# Substitutions in a nanobody designed against a Flavobacterium RelE/ParE toxin

The starting design, a 121-residue nanobody, sat against helices and a strand of a Flavobacterium type II toxin-antitoxin system toxin of the RelE/ParE family.

Target sequence: MIRKVIISSKAQNSLVEIAGYIENKFSVNARIIFMKKFRDSVLIASENPKIFPLSLNDKKLHKCVVTKQTSFLYKFNPTKLEIISIFDTRQNPNKIKKDIK

Starting nanobody: EVQLVESGGGLVQPGGSLRLSCAASGRTFSTYAMGWFRQAPGKGRELVASISAGSGETYYPDSVEGRFTISRDNAKRMVYLQMNSLRAEDTAVYYCAADDSPRSIGIFLYWGQGTQVTVSS

Predicted complex (target, then binder):
């Protein structure tokens, strides 16, 4: 079962913002490493979407933790996996307490 | 490794048009999804167009749909962004980007250095 991955406009902009932050703060190489980890997590979810738990905040969405700092929320059906939002806690540590993992 | 070099930026009046070009290096360009991102001063970088490798399926956010067109020439290893009906809010540095994944899912690992587009009367 291979699902088409759909990334919402909001999620795409968030991903690019996080990636740009990593590049500016660390390096181009650090951004590439992060983006590979993110891509790999999305591919795993698209092939086996129940492997990651439901979100505590929205039981209709699943949450994948990509790194300590970055997670994404998604929903799926048999043909599609849709990335709804992406979070990065480096800029707002209070968000991580609210989202409880 | 993929290297991307953008060109074609410049100063243009509102309502005008520009065509951006991106030269890509890499053995397997025809299998990459390609995209254009932009970053306005003081703002985050955002996707404005993407094109898949296989079918050439395109995506545009609402802010540019109908005005921007992405295209590719696999033989020349070129990606283009035609920008019409330009507005002041389109002023940004524009980046070419590549997704080298086998499934081309729109997660872009490689970006160029960017080309400036300024829309000003």
């Amino acid at each position: 079962m291979i699902r088409k991955v759909i990334i919402s406009s909001k999620a795409q902009n968030s991903l690019v913002e996080i990636a740009g932050y990593i590049e500016n703060k660390f390096s181009v190489n650090a951004r590439i490493i992060f983006m590979k980890k993110f891509r790999d997590s999305v591919l795993i979810a698209s092939e086996n979407p129940k492997i990651f738990p439901l979100s505590l905040n929205d039981k209709k969405l699943h949450k994948c933790v990509v790194t300590k700092q970055t997670s994404f929320l998604y929903k799926f059906n048999p043909t599609k996996l849709e990335i709804i939002s992406i979070f990065d806690t480096r800029q707002n540590p209070n968000k991580i307490k609210k989202d409880i993992k | 490794e993929v290297q991307l070099v953008e060109s074609g930026g410049g100063l243009v009046q509102p309502g005008g048009s520009l065509r951006l070009s991106c030269a890509a290096s890499g053995r397997t360009f025809s299998t990459y999804a390609m995209g254009w991102f932009r970053q306005a001063p003081g703002k985050g970088r955002e996707l404005v167009a993407s094109i898949s490798a296989g079918s050439g399926e395109t995506y545009y956010p609402d802010s540019v749909e109908g005005r921007f067109t992405i295209s590719r020439d696999n033989a020349k290893r070129m990606v283009y962004l035609q920008m019409n009906s330009l507005r002041a809010e389109d002023t940004a540095v524009y980046y070419c980007a590549a997704d080298d994944s086998p499934r081309s899912i729109g997660i872009f690992l490689y970006w160029g250095q960017g080309t400036q587009v300024t829309v000003s009367s």

Numbering is sequential along each chain. CDR3 supplied most of the interface: binder D99 and D100 formed salt bridges with target R39, while binder I105, I107 and L109 covered the surrounding, largely hydrophobic surface. CDR2 reached target K4 and S9, and the framework met target Q12, V16 and R31.

All structures and binding effects were computed and would need experimental confirmation. Each variant was compared with the baseline, the best design up to that point.

## R to L at position 103

Binder R103, in CDR3, lay against target L43 and hydrogen-bonded to S46 and the R3 backbone. With leucine there, predicted binding got worse. L103 touched only target I2, and binder D99 lost its bridge to target R39, suggesting that the substitution unsettled the loop.

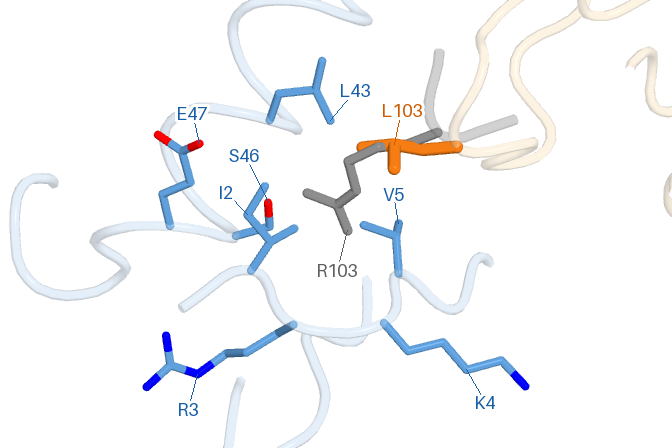
R to L at position 103 near target I2, R3, L43 and S46, with the old side chain gray, the new one orange and target residues blue. Each close-up shows one of several predicted models, with close polar atoms joined by dashes; the text counts only contacts that most of the models share.

## D to E at position 100

Binder D100 paired with target R39. The variant with the longer glutamate was predicted to bind less strongly. The salt bridge survived, but binder I105 lost contact with R39, so the added length may have disturbed the fit around that arginine.

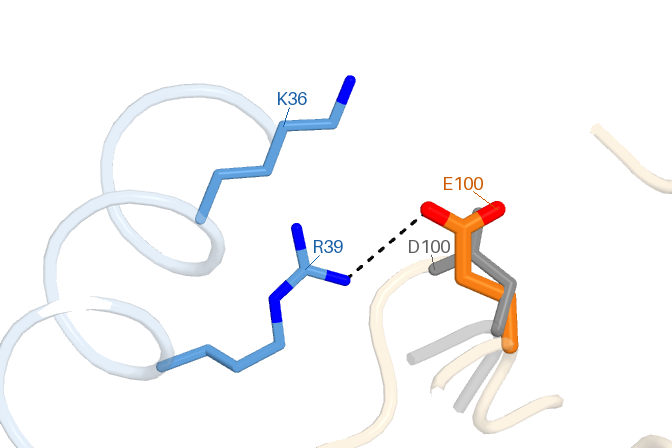
D to E at position 100, beside target K36 and R39.

## R to D at position 103

Aspartate reversed the charge of binder R103, which contacted target R3, L43 and S46. The model suggested lower affinity than before. D103 merely grazed target I2, apparently too short to reach its former partners, and the bridge from binder D99 to target R39 disappeared.

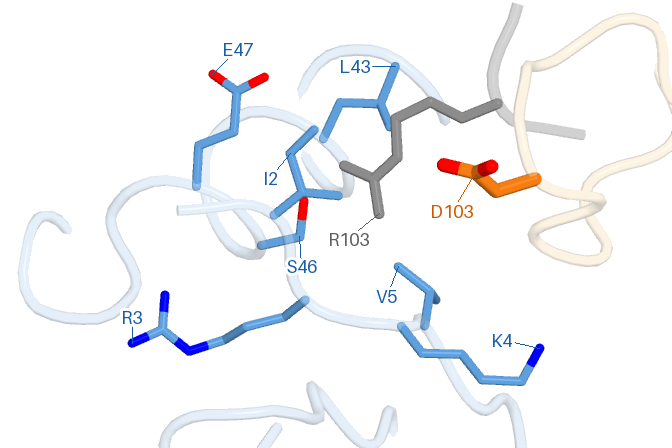
R to D at position 103, with target I2, R3, L43 and S46.

## R to Q at position 103

Glutamine offered a neutral, polar alternative to binder R103 beside target R3, L43 and S46. The target was predicted to be engaged about as well as by the baseline, which was retained. Q103 kept the L43 contact without the hydrogen bonds, implying that neither those bonds nor the positive charge was essential.

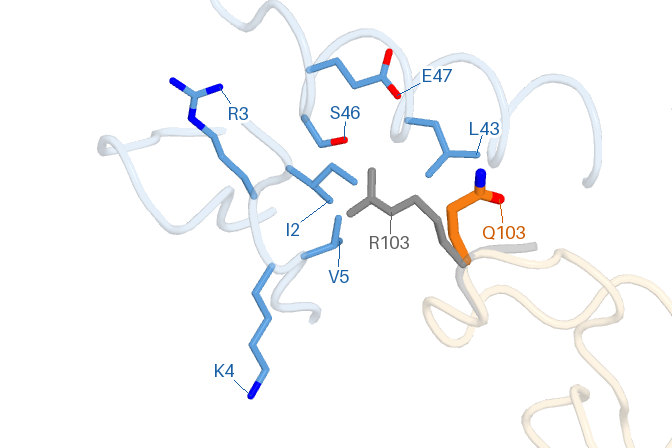
R to Q at position 103, with target R3, L43 and S46.

## S to F at position 101 and F to L at position 108

In CDR3, S101 rested against target R39, and F108 brushed target Q12 and M35. The double variant was a far weaker predicted binder. It could not be placed reliably on the target. Crowding by phenylalanine near R39 was plausible, but neither substitution was tested alone.

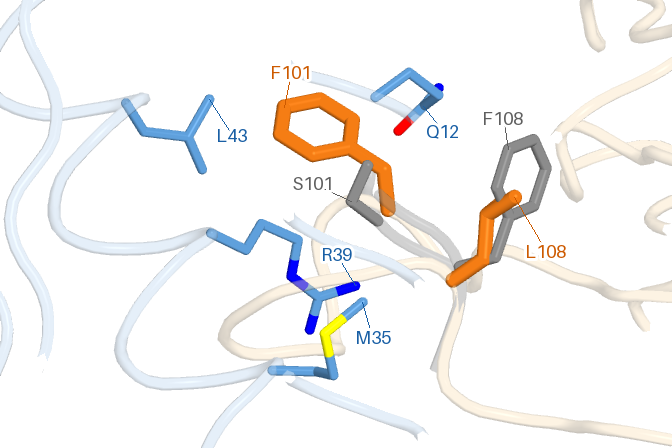
S to F at position 101 and F to L at position 108, laid onto the earlier pose beside target Q12, M35 and R39.

## R to E at position 103 and G to S at position 106

Binder R103 contacted target R3, L43 and S46, while G106 made a backbone hydrogen bond to target Q12. The variant looked like a worse binder in the model. The L43 and Q12 contacts persisted, but binder E57 and D99 lost their bridges to target K4 and R39. An acid near target E47 may have been unfavorable, although serine could have contributed.

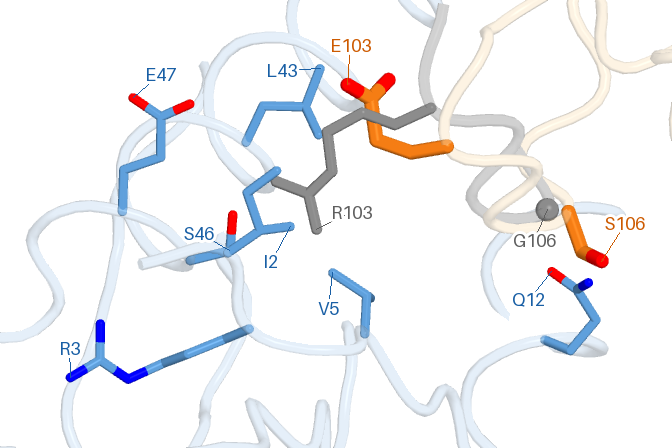
R to E at position 103 and G to S at position 106, with target Q12, L43, S46 and E47.

## I to M at position 107

Binder I107 nestled among target I7, L15, F38, R39 and V42. With methionine, computed binding got worse. M107 no longer reached V42, and binder E57, D99 and S101 lost their target contacts. The branched, less flexible isoleucine probably anchored the loop better in this hydrophobic patch.

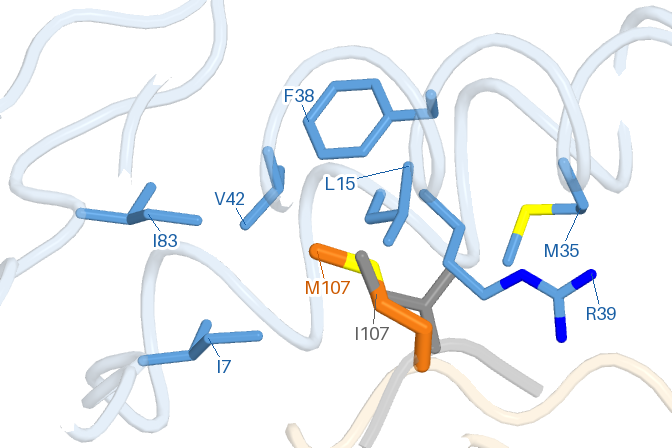
I to M at position 107, among target I7, L15, F38, R39 and V42.

## S to E at position 101 and Y to R at position 110

Binder S101 touched target R39, and Y110 touched target I32. The variant was expected to bind less strongly. E101 still touched R39, but R110 lay near target R31, a likely source of repulsion. The nanobody shifted, gaining contacts with target I6, S9 and Q12 while losing the salt bridge of its D100 and the hydrogen bonds of its R103.

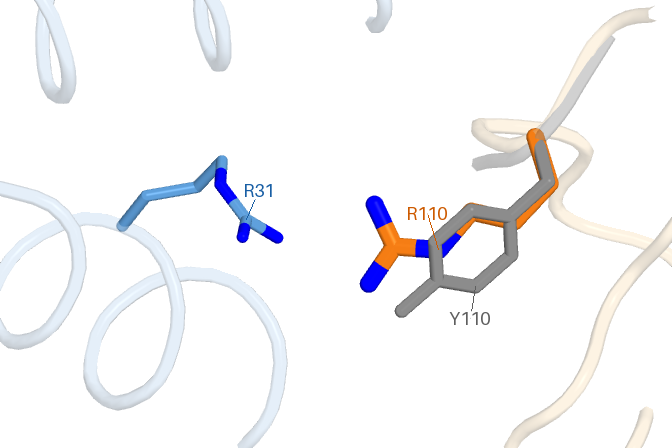
Y to R at position 110 near target R31, with the old binder laid onto the new pose.

## Y to K at position 59

Binder Y59, in CDR2, hydrogen-bonded to target S9. The model suggested that lysine left affinity about where it was, and the baseline stood. K59 made no stable contact, and binder E57 lost its bridge to target K4, so both interactions appeared dispensable here.

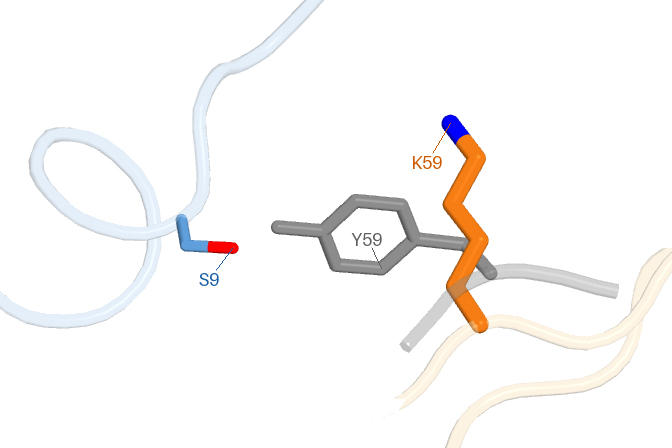
Y to K at position 59, beside target S9.

## S to G at position 101

Glycine removed the side chain of binder S101, which leaned on target R39. The target was predicted to be engaged better than before, and this variant became the baseline. G101 only skimmed R39, so added contact did not explain the gain. Glycine may have allowed the loop a more favorable backbone shape.

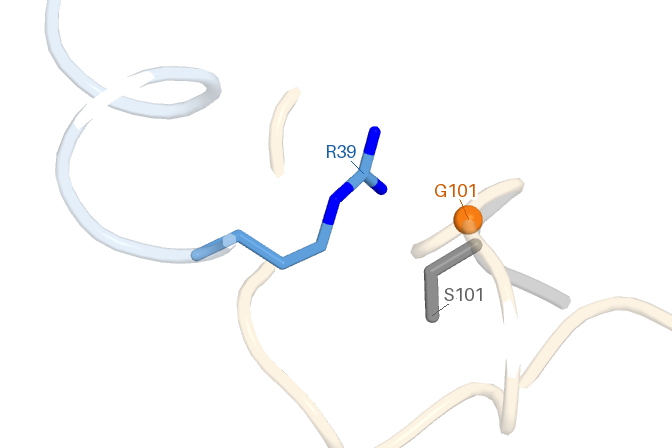
S to G at position 101, beside target R39.

## P to A at position 102 and R to S at position 103

Both binder residues lay against target L43, and R103 also reached I2, R3 and S46. The variant was a far weaker predicted binder. S103 still met L43, but A102 had no lasting contact, and binder D99 and L109 let go of target R39. Losing the rigid proline, the long side chain or both may have loosened the loop.

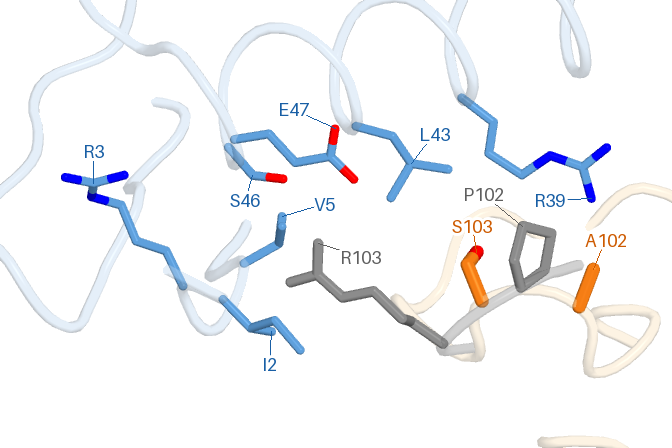
P to A at position 102 and R to S at position 103, with target R3, R39, L43 and S46.

## D to Y at position 100 and G to R at position 101

Binder D100 bridged to target R39, which G101 lightly touched. The variant looked like a much worse binder in the model. No dependable pose emerged. Removing an acid and adding a bulky positive residue beside R39 probably spoiled the charge match.

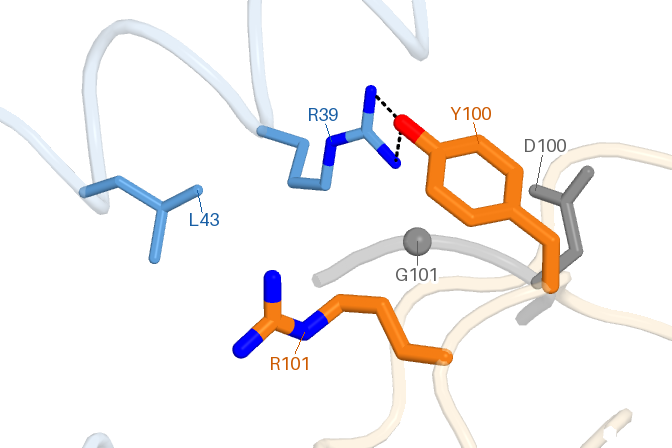
D to Y at position 100 and G to R at position 101, near target R39 and L43.

## G to P at position 101 and P to I at position 102

Binder G101 skimmed target R39, and P102 rested on target L43. With this pair, predicted binding got far worse. Neither new residue held a target contact, and binder R103 traded its hydrogen bonds for a salt bridge to target E47. Moving the proline probably reshaped the loop.

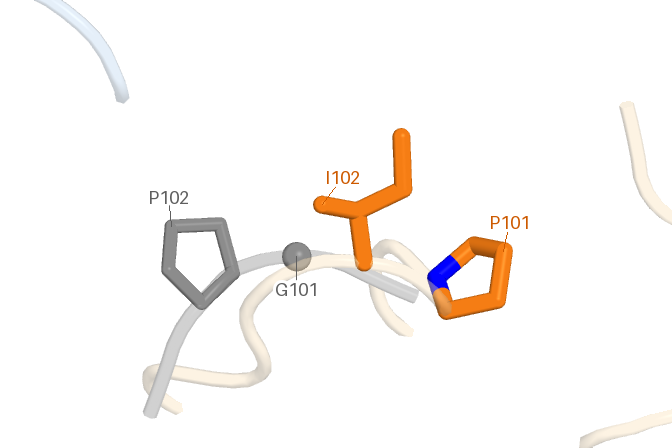
G to P at position 101 and P to I at position 102, with the old binder laid onto the new pose.

## S to R at position 52 and Y to H at position 59

In CDR2, S52 had no consistent target partner, and Y59 hydrogen-bonded to target S9. The variant was predicted to bind more strongly and became the baseline, retaining G101. H59 kept the S9 bond, and R52 added one to the target V5 backbone. That bond may have outweighed R52's proximity to positive target K4 and the loss of binder I107's contact with target V42, though neither substitution was isolated.

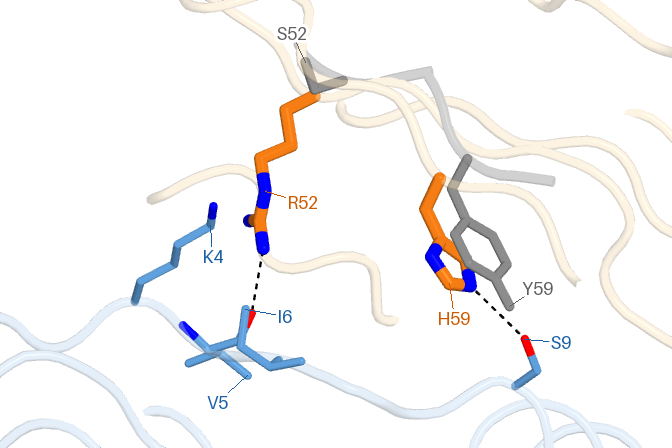
S to R at position 52 and Y to H at position 59, with target K4, V5 and S9.

## G to S at position 106 and F to L at position 108

Binder G106 bonded to target Q12 through its backbone, and F108 now lay against Q12. The model suggested far lower affinity. Both Q12 contacts vanished, with S106 grazing target I7 and L108 grazing M35. Binder P102 also left target L43, and R103 lost its hydrogen bonds, suggesting a wider disturbance of CDR3.

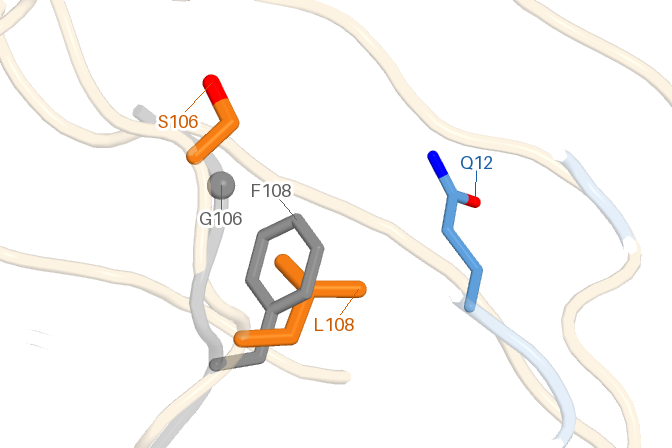
G to S at position 106 and F to L at position 108, beside target Q12.

## I to T at position 105 and G to Q at position 106

Binder I105 touched target V5, R39, V42 and L43, next to G106 and its bond to target Q12. The target was predicted to be engaged better than by the baseline, and both substitutions were kept. Q106 preserved the backbone bond, T105 retained V5 and L43, and binder I107 regained target V42. The smaller threonine may have let I107 settle, but the separate contributions were unresolved.

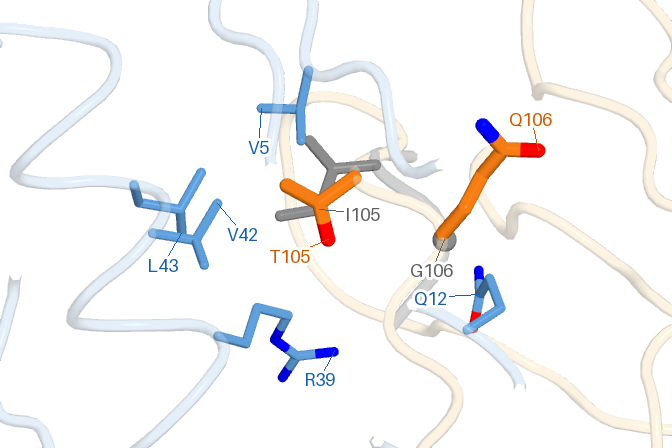
I to T at position 105 and G to Q at position 106, with target V5, Q12, V42 and L43.

## The final design and what the target favored

The best design carried R52, H59, G101, T105 and Q106. It had a confidently modelled interface and far better predicted binding than the start.

Final nanobody: EVQLVESGGGLVQPGGSLRLSCAASGRTFSTYAMGWFRQAPGKGRELVASIRAGSGETHYPDSVEGRFTISRDNAKRMVYLQMNSLRAEDTAVYYCAADDGPRSTQIFLYWGQGTQVTVSS

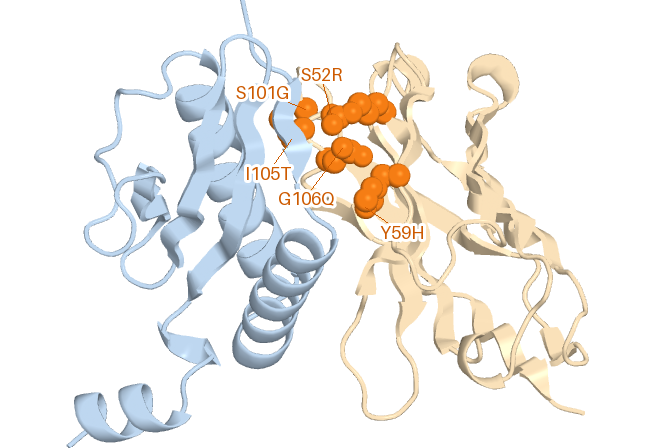
The final complex, with the target pale blue, the binder pale orange and side chains that differ from the start as orange spheres.

The predictions favored acidic binder D99 and D100 facing target R39, with aspartate preferred over glutamate at 100. They favored branched, hydrophobic I107 in the patch around target I7, L15, F38 and V42, and glycine at binder position 101, perhaps because it left the loop unencumbered. Position 103 suited a long, polar, non-acidic side chain reaching target L43, although its hydrogen bonds were absent from the final model. Binder L109 and W111, never varied, covered the surface around target M35 and V16.

Favored only as pairs were R52 with H59, bonding to the target V5 backbone and S9, and T105 with Q106, preserving the backbone bond to target Q12.

The predictions argued against leucine or aspartate at binder position 103 and methionine at 107. Combinations that put larger residues at 101, replaced P102, or introduced E103, S106, L108 or R110 also fared poorly, although individual blame remained uncertain. Every variant that lost the bridge from binder D99 to target R39 was predicted to bind less well.